Q: The target is the CRISPR type III-B/RAMP module-associated protein Cmr5: MRKYSRDEFSDALQIVTSTINKCEKIQPKFAVGTSQYTLLKNRIKAMYISKALITEDYEIKQYSEEELIDALKPVSSLISKCETGQRKHKVEAPQYKRFQKMIDAMDIAKSLITDELSRRDDFYGNDS

The starting minibinder is: MTDEEKVLAAADEVIKALYPEEYQERMRKLAKRIYAEEAAKGKTPDEILDLIIVVLLMHMPEDN

Here is the predicted structure of the unmutated complex.
Amino acid sequence: MRKYSRDEFSDALQIVTSTINKCEKIQPKFAVGTSQYTLLKNRIKAMYISKALITEDYEIKQYSEEELIDALKPVSSLISKCETGQRKHKVEAPQYKRFQKMIDAMDIAKSLITDELSRRDDFYGNDS
Amino acid sequence: MTDEEKVLAAADEVIKALYPEEYQERMRKLAKRIYAEEAAKGKTPDEILDLIIVVLLMHMPEDN
Repeated sequence: MRKYSRDEFSDALQIVTSTINKCEKIQPKFAVGTSQYTLLKNRIKAMYISKALITEDYEIKQYSEEELIDALKPVSSLISKCETGQRKHKVEAPQYKRFQKMIDAMDIAKSLITDELSRRDDFYGNDS
Repeated sequence: MTDEEKVLAAADEVIKALYPEEYQERMRKLAKRIYAEEAAKGKTPDEILDLIIVVLLMHMPEDN
């Protein structure tokens, strides 16, 4: 087992799935071509990649290295924005804890994406 | 419309989509506070709107 427990993966899966559902619910409120529509589209894709990695779904093999690299941006953006949002509340507040759960889930996603990229580099190797 | 009015109108559409009526005014006040704080830091309207959206995703009441 890597550095995360089964419970941490389960929590991350729940948060990723909920985030997909909420983003898909609000995306139609934004016109195609706006920055918010594009941000939501990229966030949703990064969440599906994260879901595939958390559940060890073979579908992860269908995403290219470029797509995995691109998913790091929405994941990092979520962490940064959740950190900003959580600082507006006291540490013991329920709102702070909700932001922390998202940050923890995104840390897992980031680690898994990075591990998968590293695994692909090592597997395909620089033999030259 | 001012940049603030545009951002808060877009936030209101998200609030109406995600939150039951009884929570909506609290979320509007939160969005307005976030706008004021982040605009004072020099953030752009687009950056502020996405932050508000992320905050709204996280403040969901249980099962709506």

A: All structures and binding effects here are computed rather than measured, and may be mistaken.

Q: In the binder, E37 forms a salt bridge with target K88, V54 rests against target L78 and K81, and L57 lies along target K22. What does E37W+V54W+L57E do?

A: It gives a far poorer predicted binder, with no reliable placement on the target. Lost charge pairing, added bulk and a charge replacing leucine could each contribute.

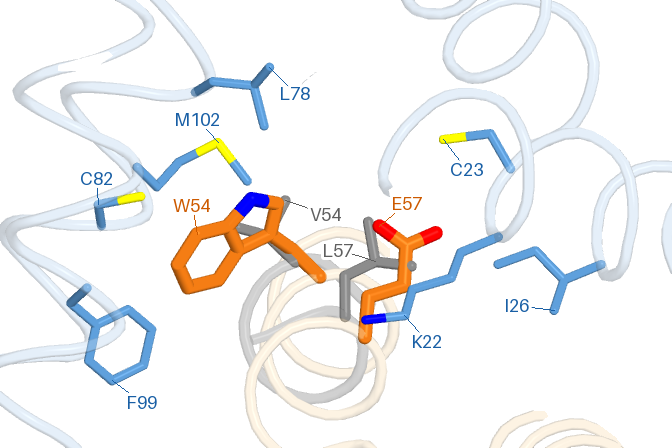
V54W+L57E is shown near target K22, L78 and F99, with old side chains gray, new ones orange and target residues blue. Throughout, dashed lines are the polar contacts of just the one model drawn; the description keeps to bonds found in a majority of the models.

Q: What about A10V+E47L? Binder A10 only grazes target F30, as E47 does target K81.

A: This pair is expected to enhance affinity greatly and is carried forward. V10 now sits against target F30, while L47 stays marginal. Better coverage of the aromatic ring may help, though neither mutation is tested alone.

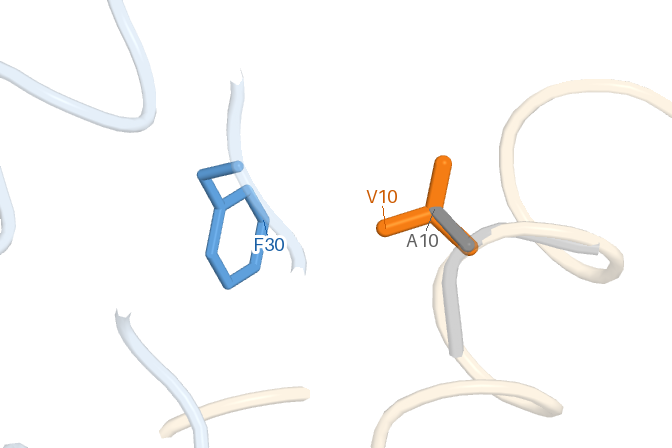
A10V is shown beside target F30.

Q: From there, how does V10G+L51Y+M58A fare? V10 meets target F30, L51 meets target K81 and T84, and M58 reaches target F99 and M102.

A: It outperforms in silico and becomes the best design so far. Y51 keeps the leucine's contacts and adds a hydrogen bond to the backbone of target G85. That may outweigh G10 nearly losing target F30 and A58 retaining only target F99.

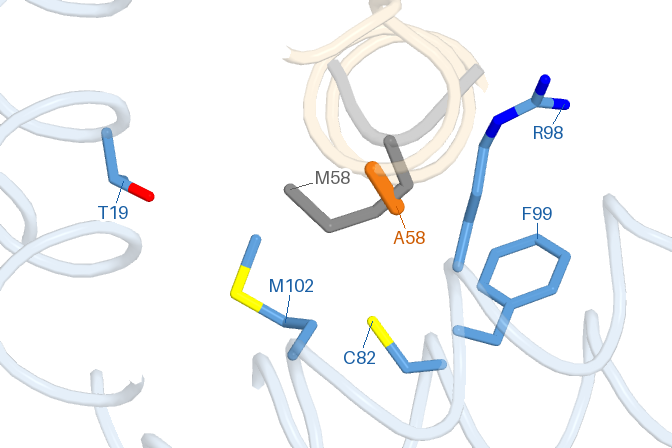
M58A is shown with target C82, F99 and M102.

Q: And L57K+A58L+H59Q? L57 touches target K22 and C23, A58 touches target F99, and H59 leans on target Q95 and F99.

A: The combination is predicted to be strongly deleterious, and no dependable binding arrangement emerges. One possible cause is repulsion between the new lysine and target K22.

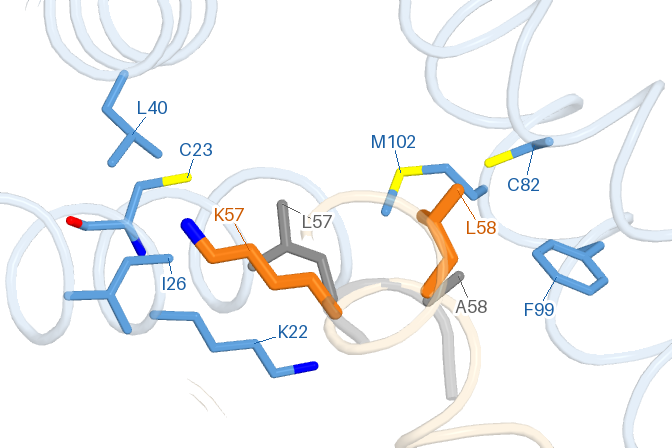
L57K+A58L is overlaid on the earlier design's pose, near target K22, C23 and F99.

Q: H59A+M60G trims the side chains that meet target Q95 and F99, and target K22, respectively. Does that matter?

A: It is predicted to be neutral and is not kept. Those contacts fade, but the A59 backbone hydrogen-bonds to target R98, which also pairs with binder D63. The gains may offset the losses.

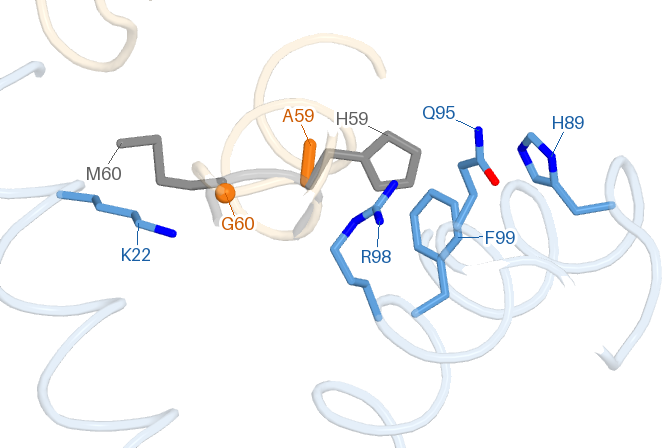
H59A+M60G is shown with target K22, Q95, R98 and F99.

Q: What happens with D46T+D50F+A58E? D46 contacts target S35 and Q36, D50 forms salt bridges with target R43 and K81, and A58 adjoins target F99.

A: Affinity is expected to fall sharply, and the binder cannot be placed with confidence. Phenylalanine cannot form the salt bridges, and glutamate brings charge to a nonpolar patch, so either may hurt.

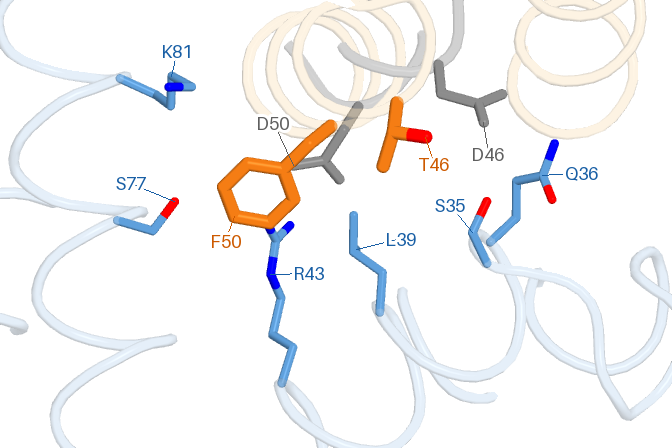
D46T+D50F is shown near target S35, Q36, R43 and K81.

Q: E37D+V54D+A58Y alters the residues facing target K88, target L78 and K81, and target F99, respectively. What follows?

A: It underperforms badly in silico. The binder shifts: D37 loses target K88, D54 pairs with target R43 and K81, and Y58 meets target L78 and M102. Binder D50 loses its salt bridges, so D54 seems to take over existing partners while sacrificing nonpolar contact.

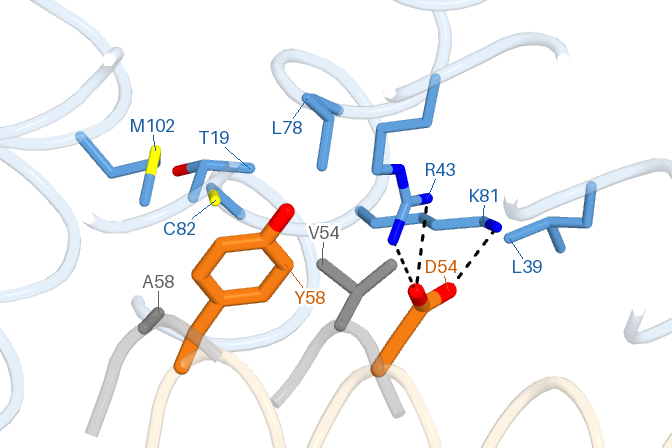
V54D+A58Y is shown with target R43, L78, K81 and M102.

Q: How about G10I+L57Q+A58Y? G10 hardly reaches target F30, L57 lies against target K22 and C23, and A58 against target F99.

A: This is a poorer predicted binder. I10 covers target F30 and Y58 adds target T19, C82 and M102, but Q57 loses target C23 and binder V14 leaves target F30. The larger residues may disturb the fit nearby.

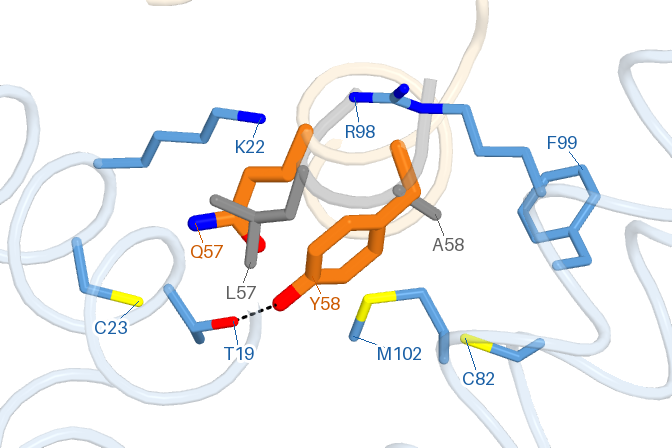
L57Q+A58Y is shown among target T19, K22, C82 and F99.

Q: L18F+A58L+H59Y enlarges L18 at target K22 and I26, A58 at target F99, and H59 at target Q95 and F99. What is the effect?

A: It is expected to reduce affinity greatly. F18 adds target K25, L58 adds target M102, and Y59 trades target F99 for H89. These contacts do not explain so large a drop.

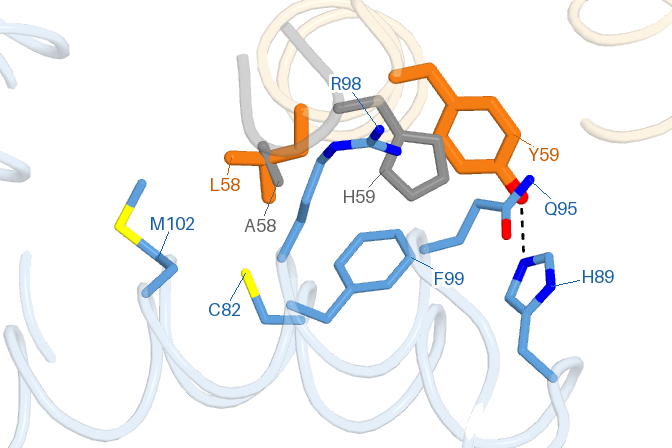
A58L+H59Y is shown with target H89, Q95, F99 and M102.

Q: What of A17L+E37S+V54W? A17 skims target K25, I26 and K29, E37 pairs with target K88, and V54 meets target L78 and K81.

A: The result is a much poorer predicted binder. L17 settles against its neighbours, S37 loses the salt bridge, and W54 spreads to target T19, R43, C82 and M102. Binder V55 loses target F99, suggesting that tryptophan crowds the helix.

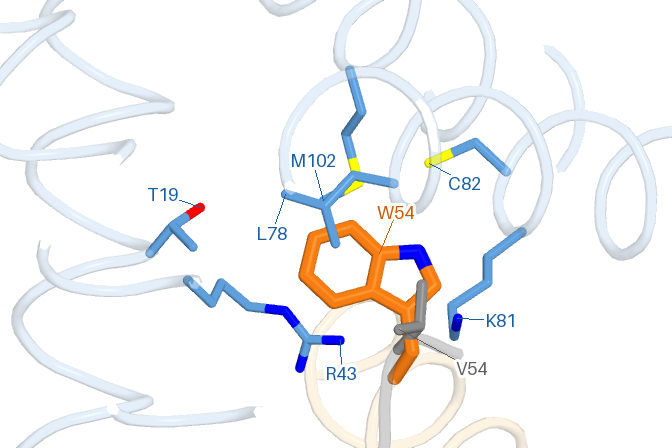
V54W is shown among target R43, L78, K81 and M102.

Q: Y51 hydrogen-bonds to target G85, A58 touches target F99, and M60 touches target K22. How does Y51L+A58M+M60G compare?

A: It underperforms the best design so far in silico. L51 lacks the hydrogen bond, M58 adds target C82 and M102, and the G60 backbone bonds to target R98. Since two mutations restore starting residues, this supports Y51, A58 or both being useful.

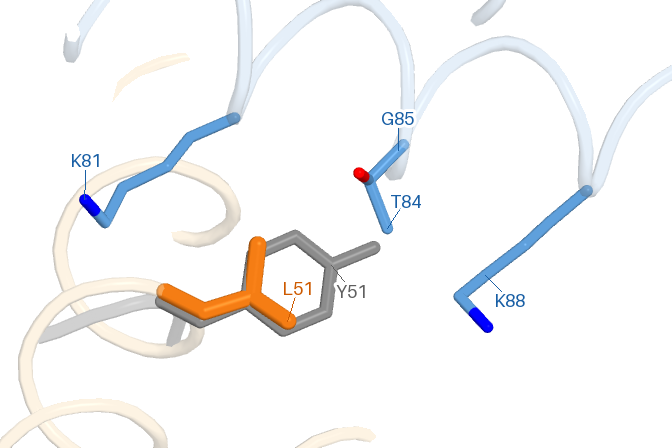
Y51L is shown beside target K81, T84 and G85.

Q: And K41L+L57I+M60G? K41 sits near the likewise positive target K88, L57 contacts target K22 and C23, and M60 also meets target K22.

A: This is predicted to be beneficial, and all three are carried forward. L41 makes no lasting contact, I57 lies against target K22 and I26, and the G60 backbone hydrogen-bonds to target K22 and R98. Reduced repulsion, the isoleucine's fit and a more flexible loop are all plausible contributors.

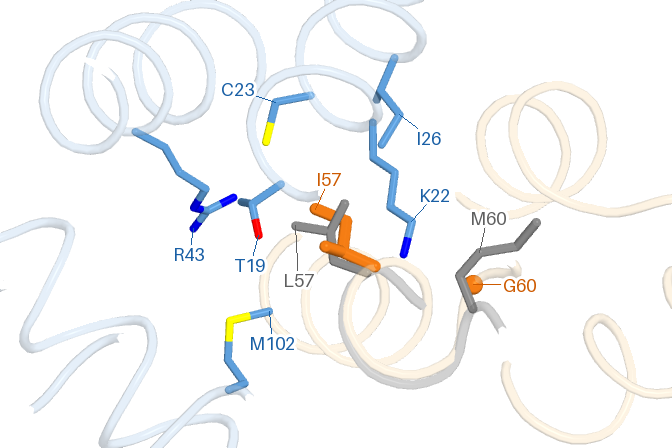
L57I+M60G is shown near target K22, C23 and I26.

Q: L18E+V54E+A58D puts acids where L18 meets target K22, K25 and I26, V54 meets target L78 and K81, and A58 meets target R98 and F99. How does it do?

A: It underperforms by a wide margin in silico. E18 pairs with target K25, E54 with target R43 and K81, and D58 with target R43. However, the binder moves, and its E37 and D50 each lose a salt bridge. Charge pairing seems a poor substitute for nonpolar fit here.

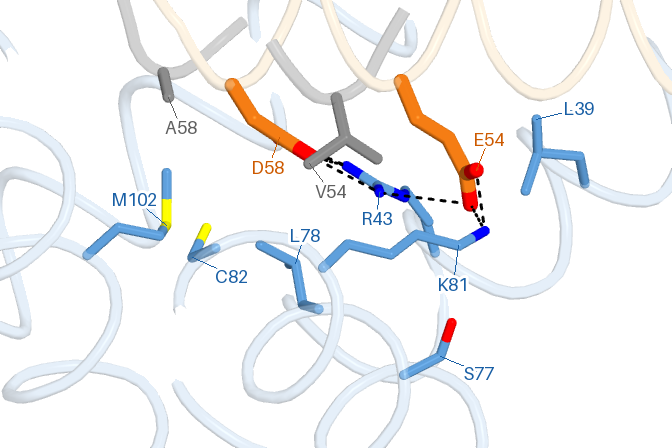
V54E+A58D is shown with target R43, L78 and K81.

Q: What does Y51W+V55L+I57E do? Y51 bonds to target G85, V55 touches target F99, and I57 touches target K22 and I26.

A: A large loss of affinity is expected. W51 keeps touching the target but lacks the hydrogen bond, and L55 loses steady contact. E57 retains the same neighbours, though holding a charge against nonpolar target I26 is probably costly.

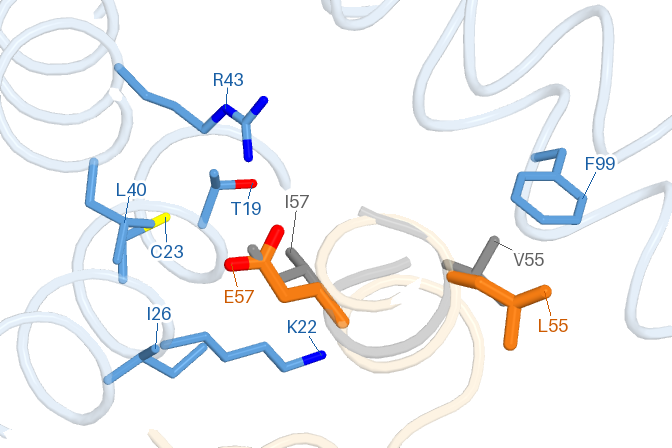
V55L+I57E is shown near target K22, I26 and F99.

Q: E13 pairs with target K29, G60 bonds to target K22 and R98, and E62 bonds to target S18. What about E13A+G60S+E62L?

A: It performs about equally in silico and is not adopted. A13 still touches target K29, S60 keeps the backbone bond to target K22, and L62 only brushes the surface. The lost polar interactions may be too exposed to water to contribute much.

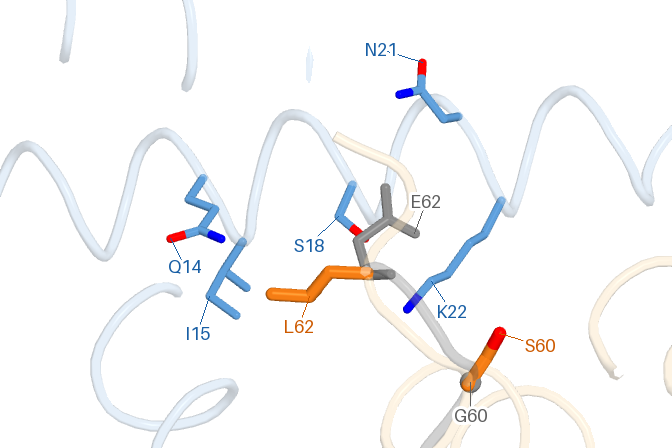
G60S+E62L is shown with target I15, S18 and K22.

Q: And D50Q+E62H, replacing the acid paired with target R43 and K81 and the one bonded to target S18?

A: The pair is predicted to be neutral, so the best design so far stands. Q50 keeps only target L39, and H62 scarcely reaches target K22. The salt bridges appear dispensable in this setting.

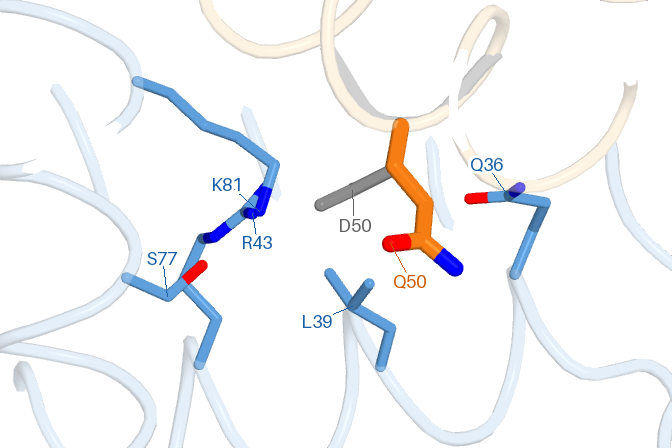
D50Q is shown beside target L39, R43 and K81.

Q: L49 rests on target Q36, and P61 lightly touches target K22. What comes of L49T+P61Q?

A: Expected affinity is essentially unchanged, and neither is retained. T49 still meets target Q36, while Q61 reaches target I15 and M102 and hydrogen-bonds to target S18. Binder H59 loses target R98, possibly cancelling the gain.

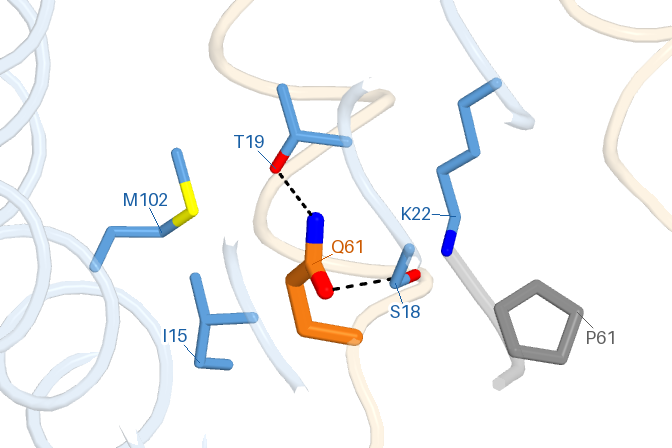
P61Q is shown near target I15, S18 and M102, with the old binder overlaid on the new pose.

Q: How does V14M+D46S fare? V14 sits against target I26 and F30, and D46 hydrogen-bonds to target S35 and Q36.

A: It is predicted to be deleterious. M14 adds target K29, while S46 keeps only the bond to target S35. The lost bond or methionine's greater flexibility may be responsible.

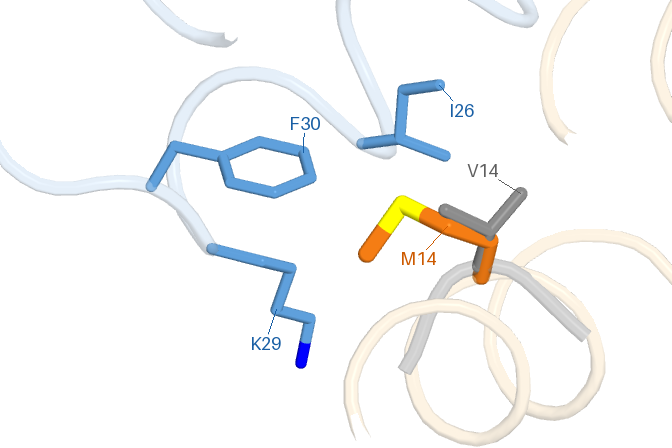
V14M is shown with target I26, K29 and F30.

Q: Which design is best overall?

A: The one carrying A10G+K41L+E47L+L51Y+L57I+M58A+M60G, a far better predicted binder than the start, with a confidently modelled interface: MTDEEKVLAGADEVIKALYPEEYQERMRKLAKRIYAEEAALGKTPDLILDYIIVVLIAHGPEDN

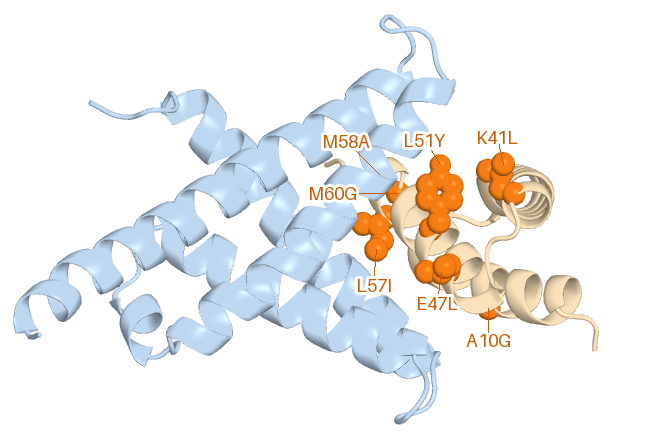
The final complex shows the target in pale blue and the binder in pale orange, with side chains that differ from the start as orange spheres.

Q: What does this target want from a binder?

A: The predictions favor a compact nonpolar face on the binder's third helix: I53 at target F30, V54 at target L78 and K81, V55 and a small A58 at target F99, and I57 at target K22 and I26. Binder Y51 adds a hydrogen bond to the target backbone, while V14 and L18 on the binder's first helix cover target I26.

Around that core, they favor an acid at binder position 37 and an uncharged residue at 41 near target K88, and accept glycine at 60. The acids at binder positions 13, 50 and 62 appear replaceable.

They disfavor charge at binder positions 54, 57 and 58, and bulk at 54 or 58, even when new contacts form. Because every design combines mutations, these preferences for individual positions remain inferences.